Changes to a minibinder against an Enterococcus Mga helix-turn-helix protein

The starting design is a 65-residue minibinder that lays two helices against an Mga helix-turn-helix domain-containing protein from Enterococcus sp. OL5. Nothing here is measured in a lab: the structures, and the effect of each change, come from computer prediction.

Target sequence: MFFTSRQIKKMEVLKTIIESEEVSLSEISNKYNLNKRMIKILIEELESEWKNINIEKFPVIIEERQVRIISQNDRESCLSFIFSLNTKYSSESPIFKVLRFFLEYRHTTIATMENDFNYSRSYCYKLIDKVNLTLEKMGTSLKVIRNEKNLL

Starting design: MDDRDEIKKILMKVIKFFIRLTLEALDDDNGDDDIDYILRKYEKRIRDFVESLLDSDQRRRRRRR

The two are predicted to dock like this:
Amino acid sequence: MFFTSRQIKKMEVLKTIIESEEVSLSEISNKYNLNKRMIKILIEELESEWKNINIEKFPVIIEERQVRIISQNDRESCLSFIFSLNTKYSSESPIFKVLRFFLEYRHTTIATMENDFNYSRSYCYKLIDKVNLTLEKMGTSLKVIRNEKNLL
Amino acid sequence: MDDRDEIKKILMKVIKFFIRLTLEALDDDNGDDDIDYILRKYEKRIRDFVESLLDSDQRRRRRRR
Repeated sequence: MFFTSRQIKKMEVLKTIIESEEVSLSEISNKYNLNKRMIKILIEELESEWKNINIEKFPVIIEERQVRIISQNDRESCLSFIFSLNTKYSSESPIFKVLRFFLEYRHTTIATMENDFNYSRSYCYKLIDKVNLTLEKMGTSLKVIRNEKNLL
Repeated sequence: MDDRDEIKKILMKVIKFFIRLTLEALDDDNGDDDIDYILRKYEKRIRDFVESLLDSDQRRRRRRR
């Protein structure tokens, strides 16, 4: 998975709030099969991430079991935040790091990858499979190919 | 060089792909927003991000340092 399950849930919850502008905790809970406490924790984490990059007040509020955007004019701020989350989570993604590694070193070995990332061989192959799955989903012809001693 | 430019192009495609997936659930705010328009608006931010990642990768391999 390119993003962690928690990162995906945070982005999904944020998208739902932006789309609806006001939505109940029950609706979010049913849609994502999350209890209400977890939803509040995810929103608190989003607020923390927002504050790391913005001086402005976090535009999402929870009142009387409703989650809403404080101002509809804050859609541009929410869009910018979505971009920031996507880029931050991408920079943390082992799959994206591995893709960058193979793009830089076009011809390398699994041993070099293991040493560079300090991962097990088994985990390295799992990440290569996930990189190839991502490239396939994008509709590209690119893939990392294993032969006797090279990864491409 | 050509290799770095090609790598940037591929990485920008990956980032745009995931941003597009996130945005597909965001509908109209002034009518129909074109996701392609939004991605063009943020093109420089995406490019700067990719450049930063490649620079960071290079420093790590040379021990930055």

The binder's first helix presents mostly nonpolar side chains to a surface that includes the target's F2, F96, L99, L103 and M138. Its second helix runs past the target's F83 and T87, with charged residues toward both ends. Each round changes the reference, meaning the best design so far.

The first round changes I to D at position 46, in the second helix, where isoleucine rests against the target's F83. This is expected to weaken the complex. Aspartate still meets F83 and hydrogen-bonds to the target's T87, but that bond probably cannot pay for putting a charge beside an aromatic ring.

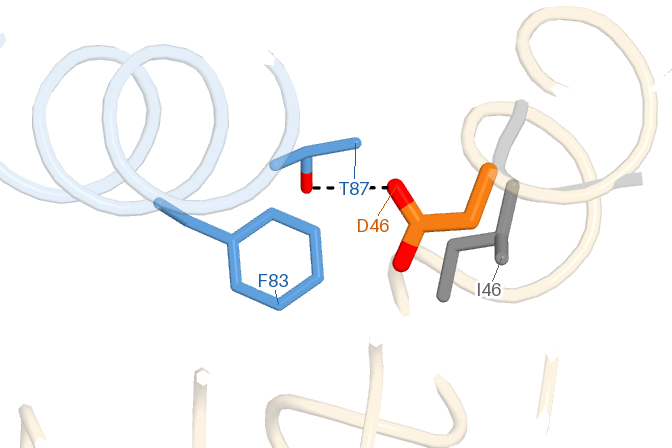
I to D at position 46 beside the target's F83 and T87, with the old side chain gray, the new one orange and target residues blue. Only one of the repeated predictions is pictured each time, with dashes for its possible hydrogen bonds; the text goes by what most predictions agree on, which may be fewer bonds.

Next comes F to D at position 17, in the first helix, where the ring lies against the target's K137 and M138. The substitution sharply reduces predicted affinity, and the variant cannot be placed reliably on the target. A short, charged side chain is probably a poor substitute for a broad ring against methionine.

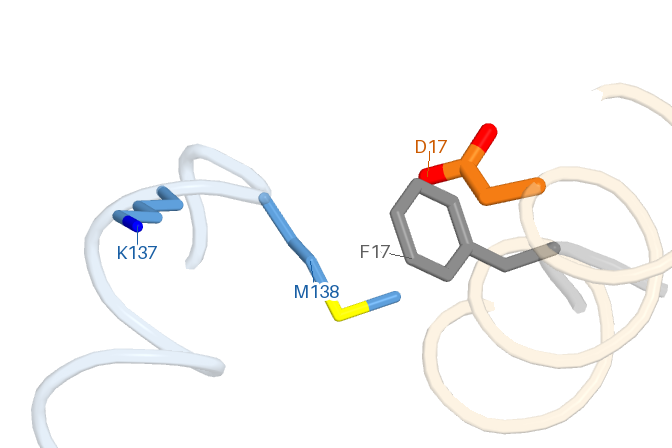
F to D at position 17, with the target's K137 and M138.

The change of Y to K at position 42 replaces a second-helix ring that touches the target's L79 and F83. As a result, predicted affinity is lost. Lysine keeps only F83, and the salt bridge from the binder's K41 to the target's E76 disappears. A flexible, charged chain likely covers this nonpolar patch less well.

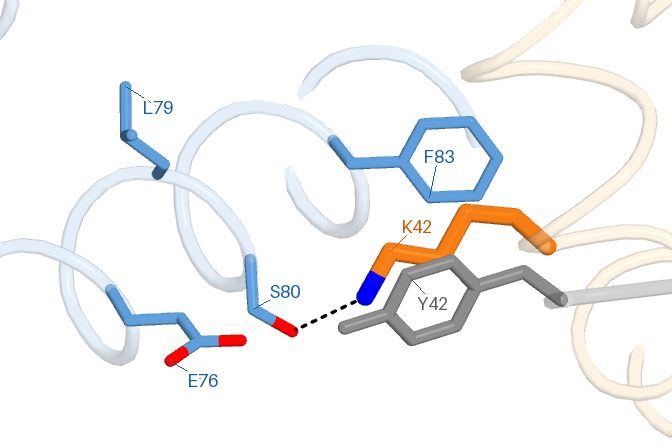
Y to K at position 42, with the target's E76, L79, S80 and F83.

Round four changes V to D at position 14, where the first helix nestles among the target's F2, F96, L99 and M138. In short, the prediction is much worse. No trustworthy bound arrangement emerges, plausibly because a carboxylate in this greasy pocket would shed its water and find no partner.

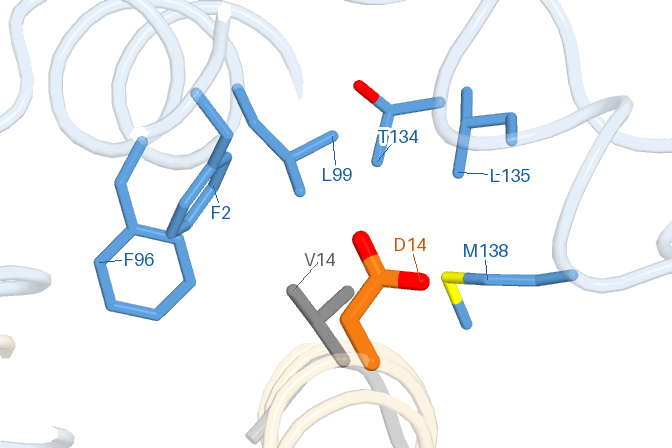
V to D at position 14, laid onto the earlier design's pose, with the target's F2, F96, L99 and M138.

Further along that helix, I to V at position 19 trims a side chain touching the target's F83 and N86. The variant is predicted to associate less readily than the reference. Valine reaches both residues, and the binder's L21 picks up the target's F2, so the contacts do not explain the drop.

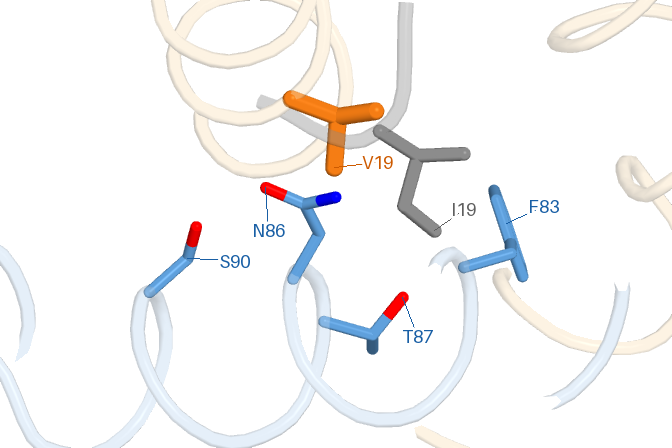
I to V at position 19, with the target's F83, N86, T87 and S90.

Round six changes L to I at position 53, a second-helix site against the target's F96 and R100. What this does to predicted binding is reduce it. Isoleucine keeps R100 but loses F96. The two side chains are the same size, so branching nearer the backbone probably costs the reach to the ring.

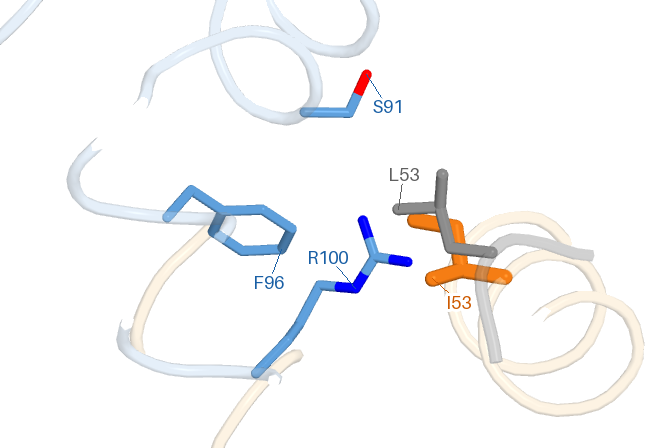
L to I at position 53, with the target's S91, F96 and R100.

One turn earlier, F to D at position 49 removes a ring lying across the target's T87 and S91. The complex is expected to weaken. Aspartate touches only T87, and the binder's L53 loses contact with the target's R100. Although T87 and S91 are polar, they seem better served by a broad covering surface than by a small acid.

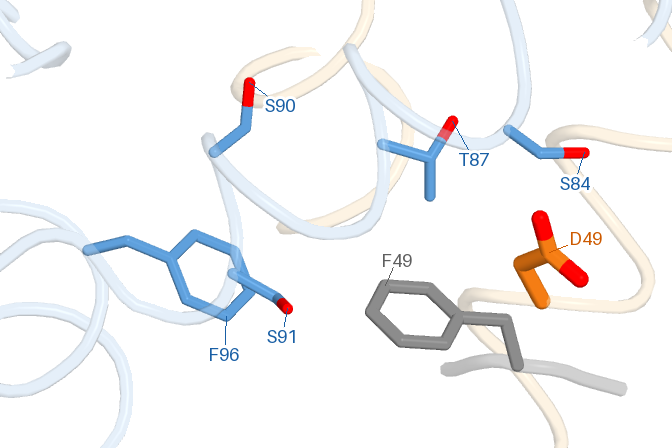
F to D at position 49, with the target's S84, T87, S90, S91 and F96.

Round eight changes R to V at position 45, where arginine extends from the second helix to hydrogen-bond with the target's S80, including its backbone, and S84. The substitution reduces predicted affinity. Valine only grazes the target's F83, and having no polar group to replace those bonds is the likely cost.

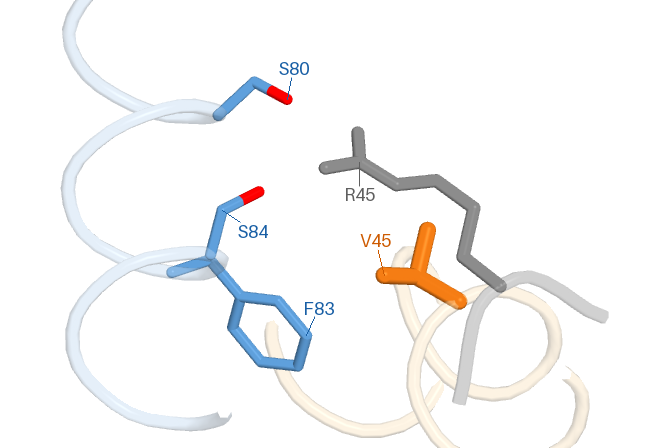
R to V at position 45, with the target's S80, F83 and S84.

Near the start of the first helix, I to S at position 7 replaces a side chain resting on the target's L103. The result is a large gain in predicted affinity. Serine keeps L103 and hydrogen-bonds to the target's R106. The binder's D3 also engages R106, through a backbone hydrogen bond and side-on contact, while the binder's R61 bonds to the backbone of the target's E104. A small polar residue probably lets this end of the helix settle against the R106 loop. This variant becomes the reference.

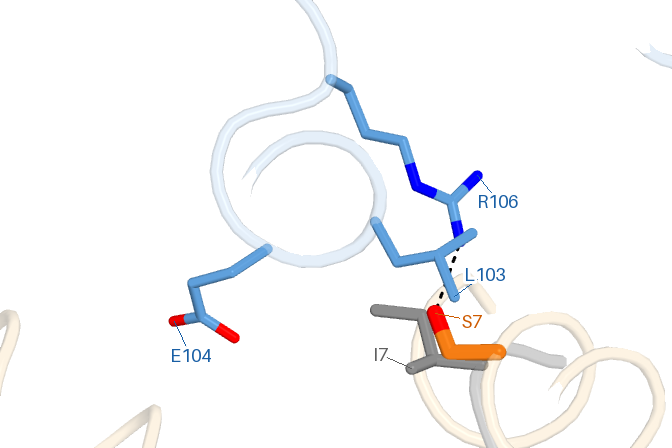
I to S at position 7, with the target's L103, E104 and R106.

Round ten changes R to E at position 45, where arginine now bonds to the target's S80 and S84 and leans on its F83. In a word, the prediction is worse. Glutamate holds no lasting contact with the target. It cannot donate hydrogen bonds as arginine does, which may matter at these serines.

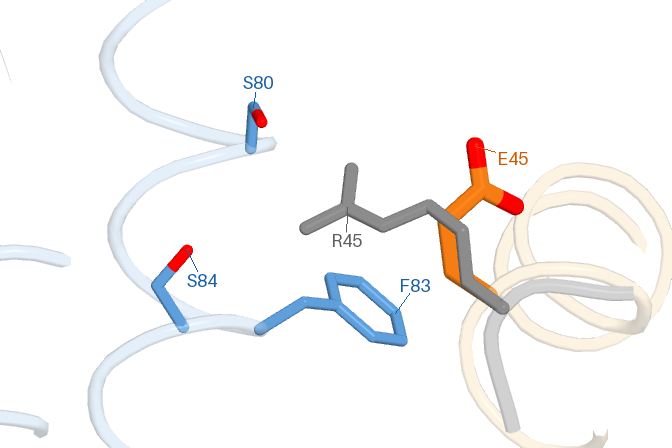
R to E at position 45, with the target's S80, F83 and S84.

Late in the second helix, Q to S at position 58 shortens a side chain that only brushes the target's E104. The variant is predicted to associate about as readily as the reference. Serine makes the same faint contact, suggesting that this position contributes little. Glutamine stays.

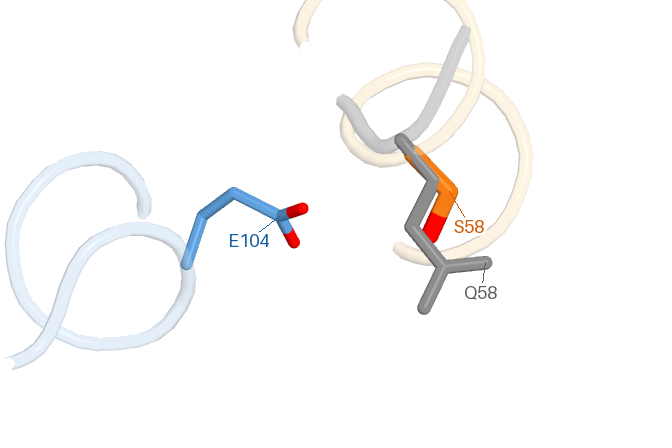
Q to S at position 58, with the target's E104.

Round twelve changes F to E at position 17, whose ring meets the target's K137 and M138. Its effect on predicted binding is to reduce it. Glutamate forms no stable contact, even with K137 available, though the binder's K13 gains a hydrogen bond to the M138 backbone. As with aspartate, the missing nonpolar surface is the likely cause.

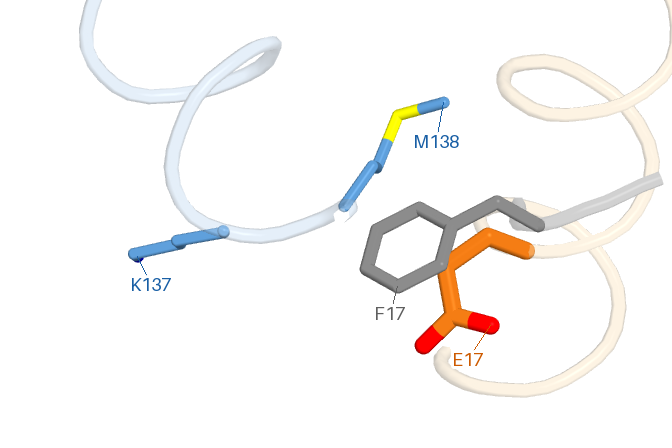
F to E at position 17, with the target's K137 and M138.

The change of R to T at position 45 again replaces the arginine that reaches the target's S80, F83 and S84. It is expected to weaken the complex. Threonine has no persistent partner on the target, and contacts shift around the binder's V14, F17 and F18. Its hydroxyl probably sits too close to the binder's backbone to reach the serines.

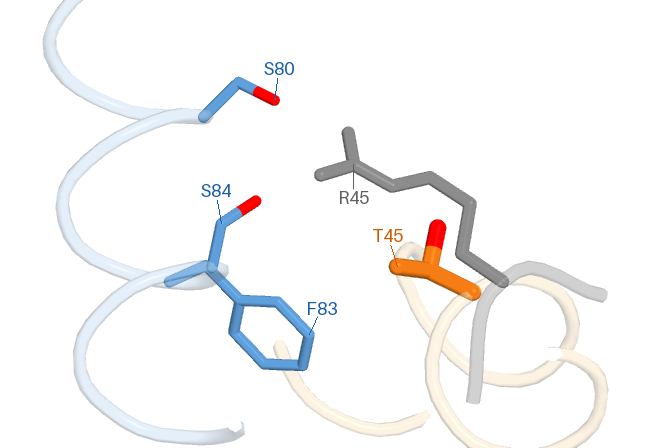
R to T at position 45, with the target's S80, F83 and S84.

Round fourteen changes D to A at position 57, where the second helix forms a salt bridge with the target's R100. The substitution lowers predicted affinity. Alanine touches the target's E104 instead, and the binder's R61 loses its bond to the E104 backbone. The charge pair likely helps hold this end of the helix in place.

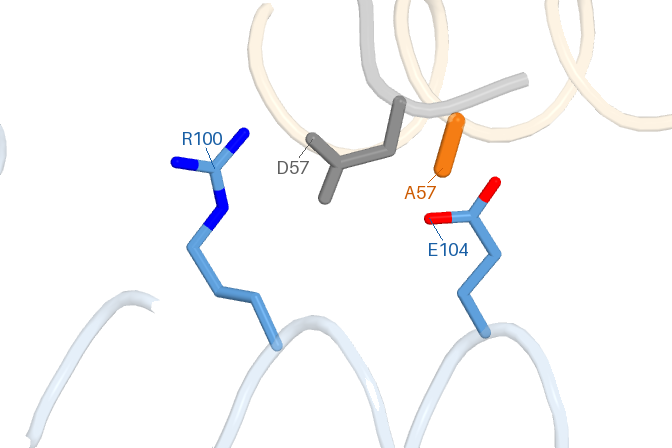
D to A at position 57, with the target's R100 and E104.

The change of F to Y at position 17 adds a hydroxyl to the ring lying against the target's K137 and M138. Predicted affinity is neither gained nor lost. Tyrosine keeps M138, although the K137 contact and the bond from the binder's R61 to the target's E104 drop out. Set beside the two acids, this suggests that a ring against M138 is what counts. Phenylalanine stays.

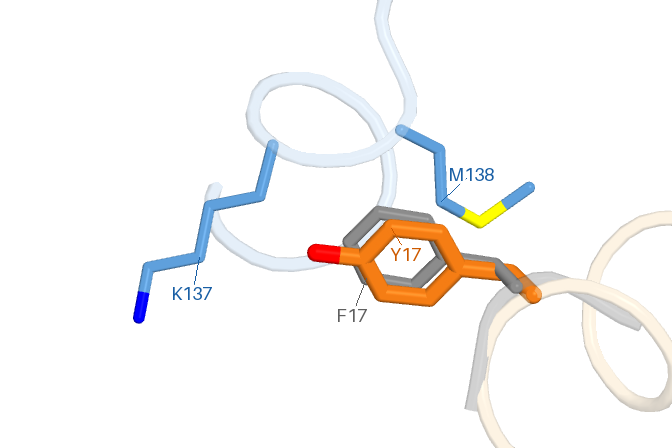
F to Y at position 17, with the target's K137 and M138.

Round sixteen changes T to G at position 22, where the first helix touches the target's M11 and hydrogen-bonds to its N86. In a word, the prediction is better. Glycine only skims the target's F3 and N86, but contacts shift along the helix. The binder's I10 and V14 gain the target's L99, and its F17 gains T134, while V14 and F18 give up the target's F2 and F3, respectively. Removing the side chain may let the helix reseat itself more favorably. This variant becomes the reference, keeping S7 and adding G22.

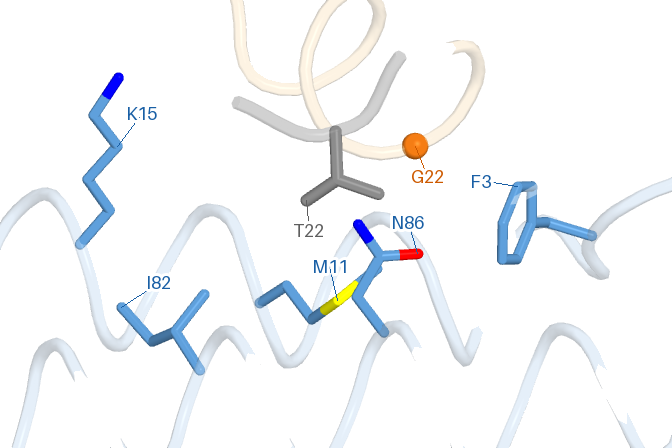
T to G at position 22, with the target's F3, M11, K15, I82 and N86.

Next door, L to N at position 23 replaces a leucine in only glancing contact with the target's N86. The variant is predicted to associate far less readily than the reference. Asparagine grazes N86 too, so the interface offers no explanation. Leucine may support the binder's own fold, and asparagine is a poorer helix former, especially beside a glycine.

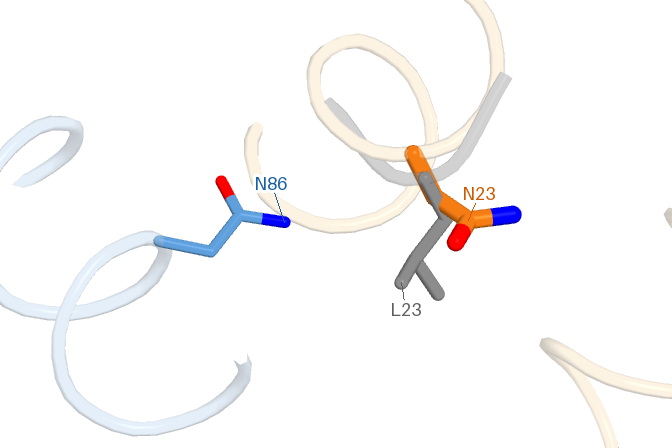
L to N at position 23, with the target's N86.

Round eighteen changes R to Q at position 45, where arginine bonds to the target's S80 and S84. What this does to predicted binding is essentially nothing. Glutamine retains a hydrogen bond to S84, and the binder's Y42 picks up the target's S80. Taken with valine, glutamate and threonine, this suggests that the site needs a long hydrogen-bond donor, with positive charge optional. Arginine stays.

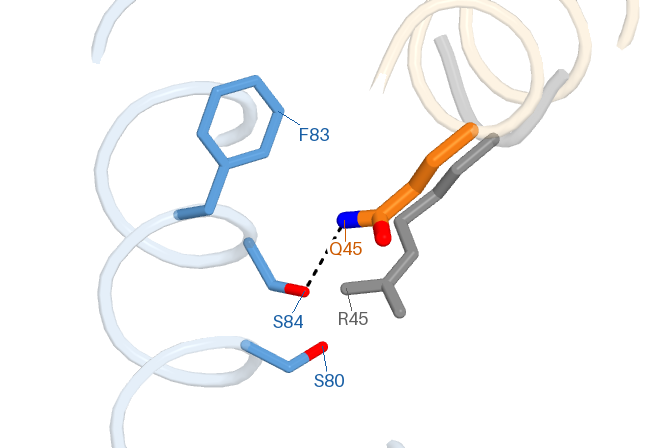
R to Q at position 45, with the target's S80, F83 and S84.

In the loop between the binder's helices, D to E at position 27 lengthens an acid that scarcely reaches the target's K15. This is expected to weaken the complex. Glutamate does form a salt bridge with K15, so the contacts do not account for the loss. An exposed bridge may be worth little, and aspartate may suit the loop's shape better.

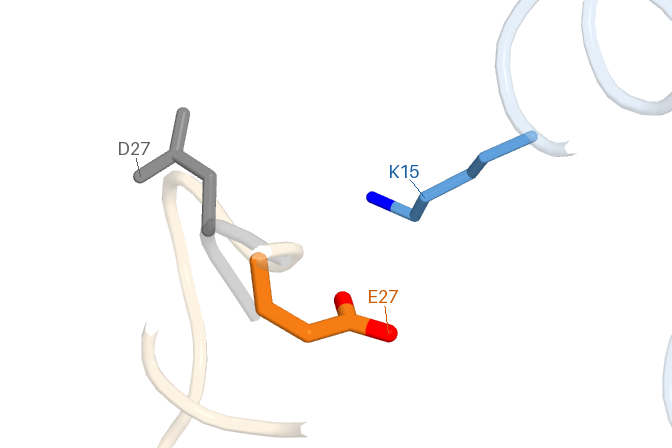
D to E at position 27, with the target's K15.

The best design overall carries I to S at position 7 and T to G at position 22. It is predicted to bind far better than the start, and its interface is modelled with confidence.

Final design: MDDRDESKKILMKVIKFFIRLGLEALDDDNGDDDIDYILRKYEKRIRDFVESLLDSDQRRRRRRR

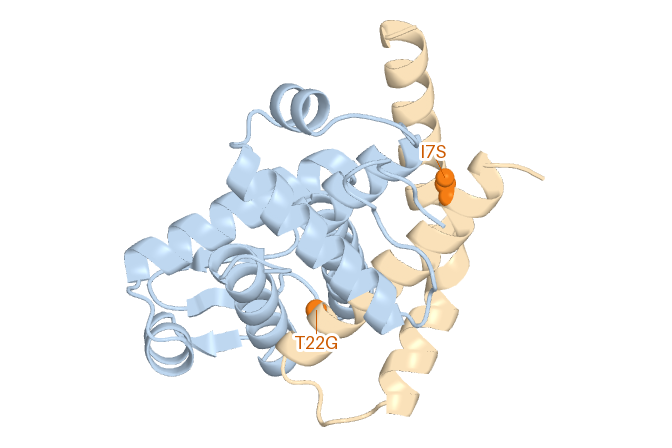
The whole final complex, with the target pale blue, the binder pale orange and the positions that differ from the start as orange spheres.

The predictions favor a nonpolar center for this target. In the final model, the binder's I10, L11, V14, I15, F17 and F18 cover the surface around the target's F2, F96, L99, L103 and M138. Within that group, the variants support a hydrophobic residue at 14 and an aromatic ring at 17. Around the target's F83 and T87, the binder does best with I19, Y42, I46 and F49, while its L53 reaches F96.

At the edges, the predictions favor serine at binder position 7 for the target's R106, arginine or glutamine at 45 for its S84, and aspartate at 57 for its R100. They also prefer glycine at 22, leucine at 23 and aspartate at 27, while position 58 tolerates serine. They disfavor charges in the nonpolar contacts, short or acidic residues at 45, and even modest changes of shape at 19 and 53. A new hydrogen bond or salt bridge is not enough by itself to improve predicted binding.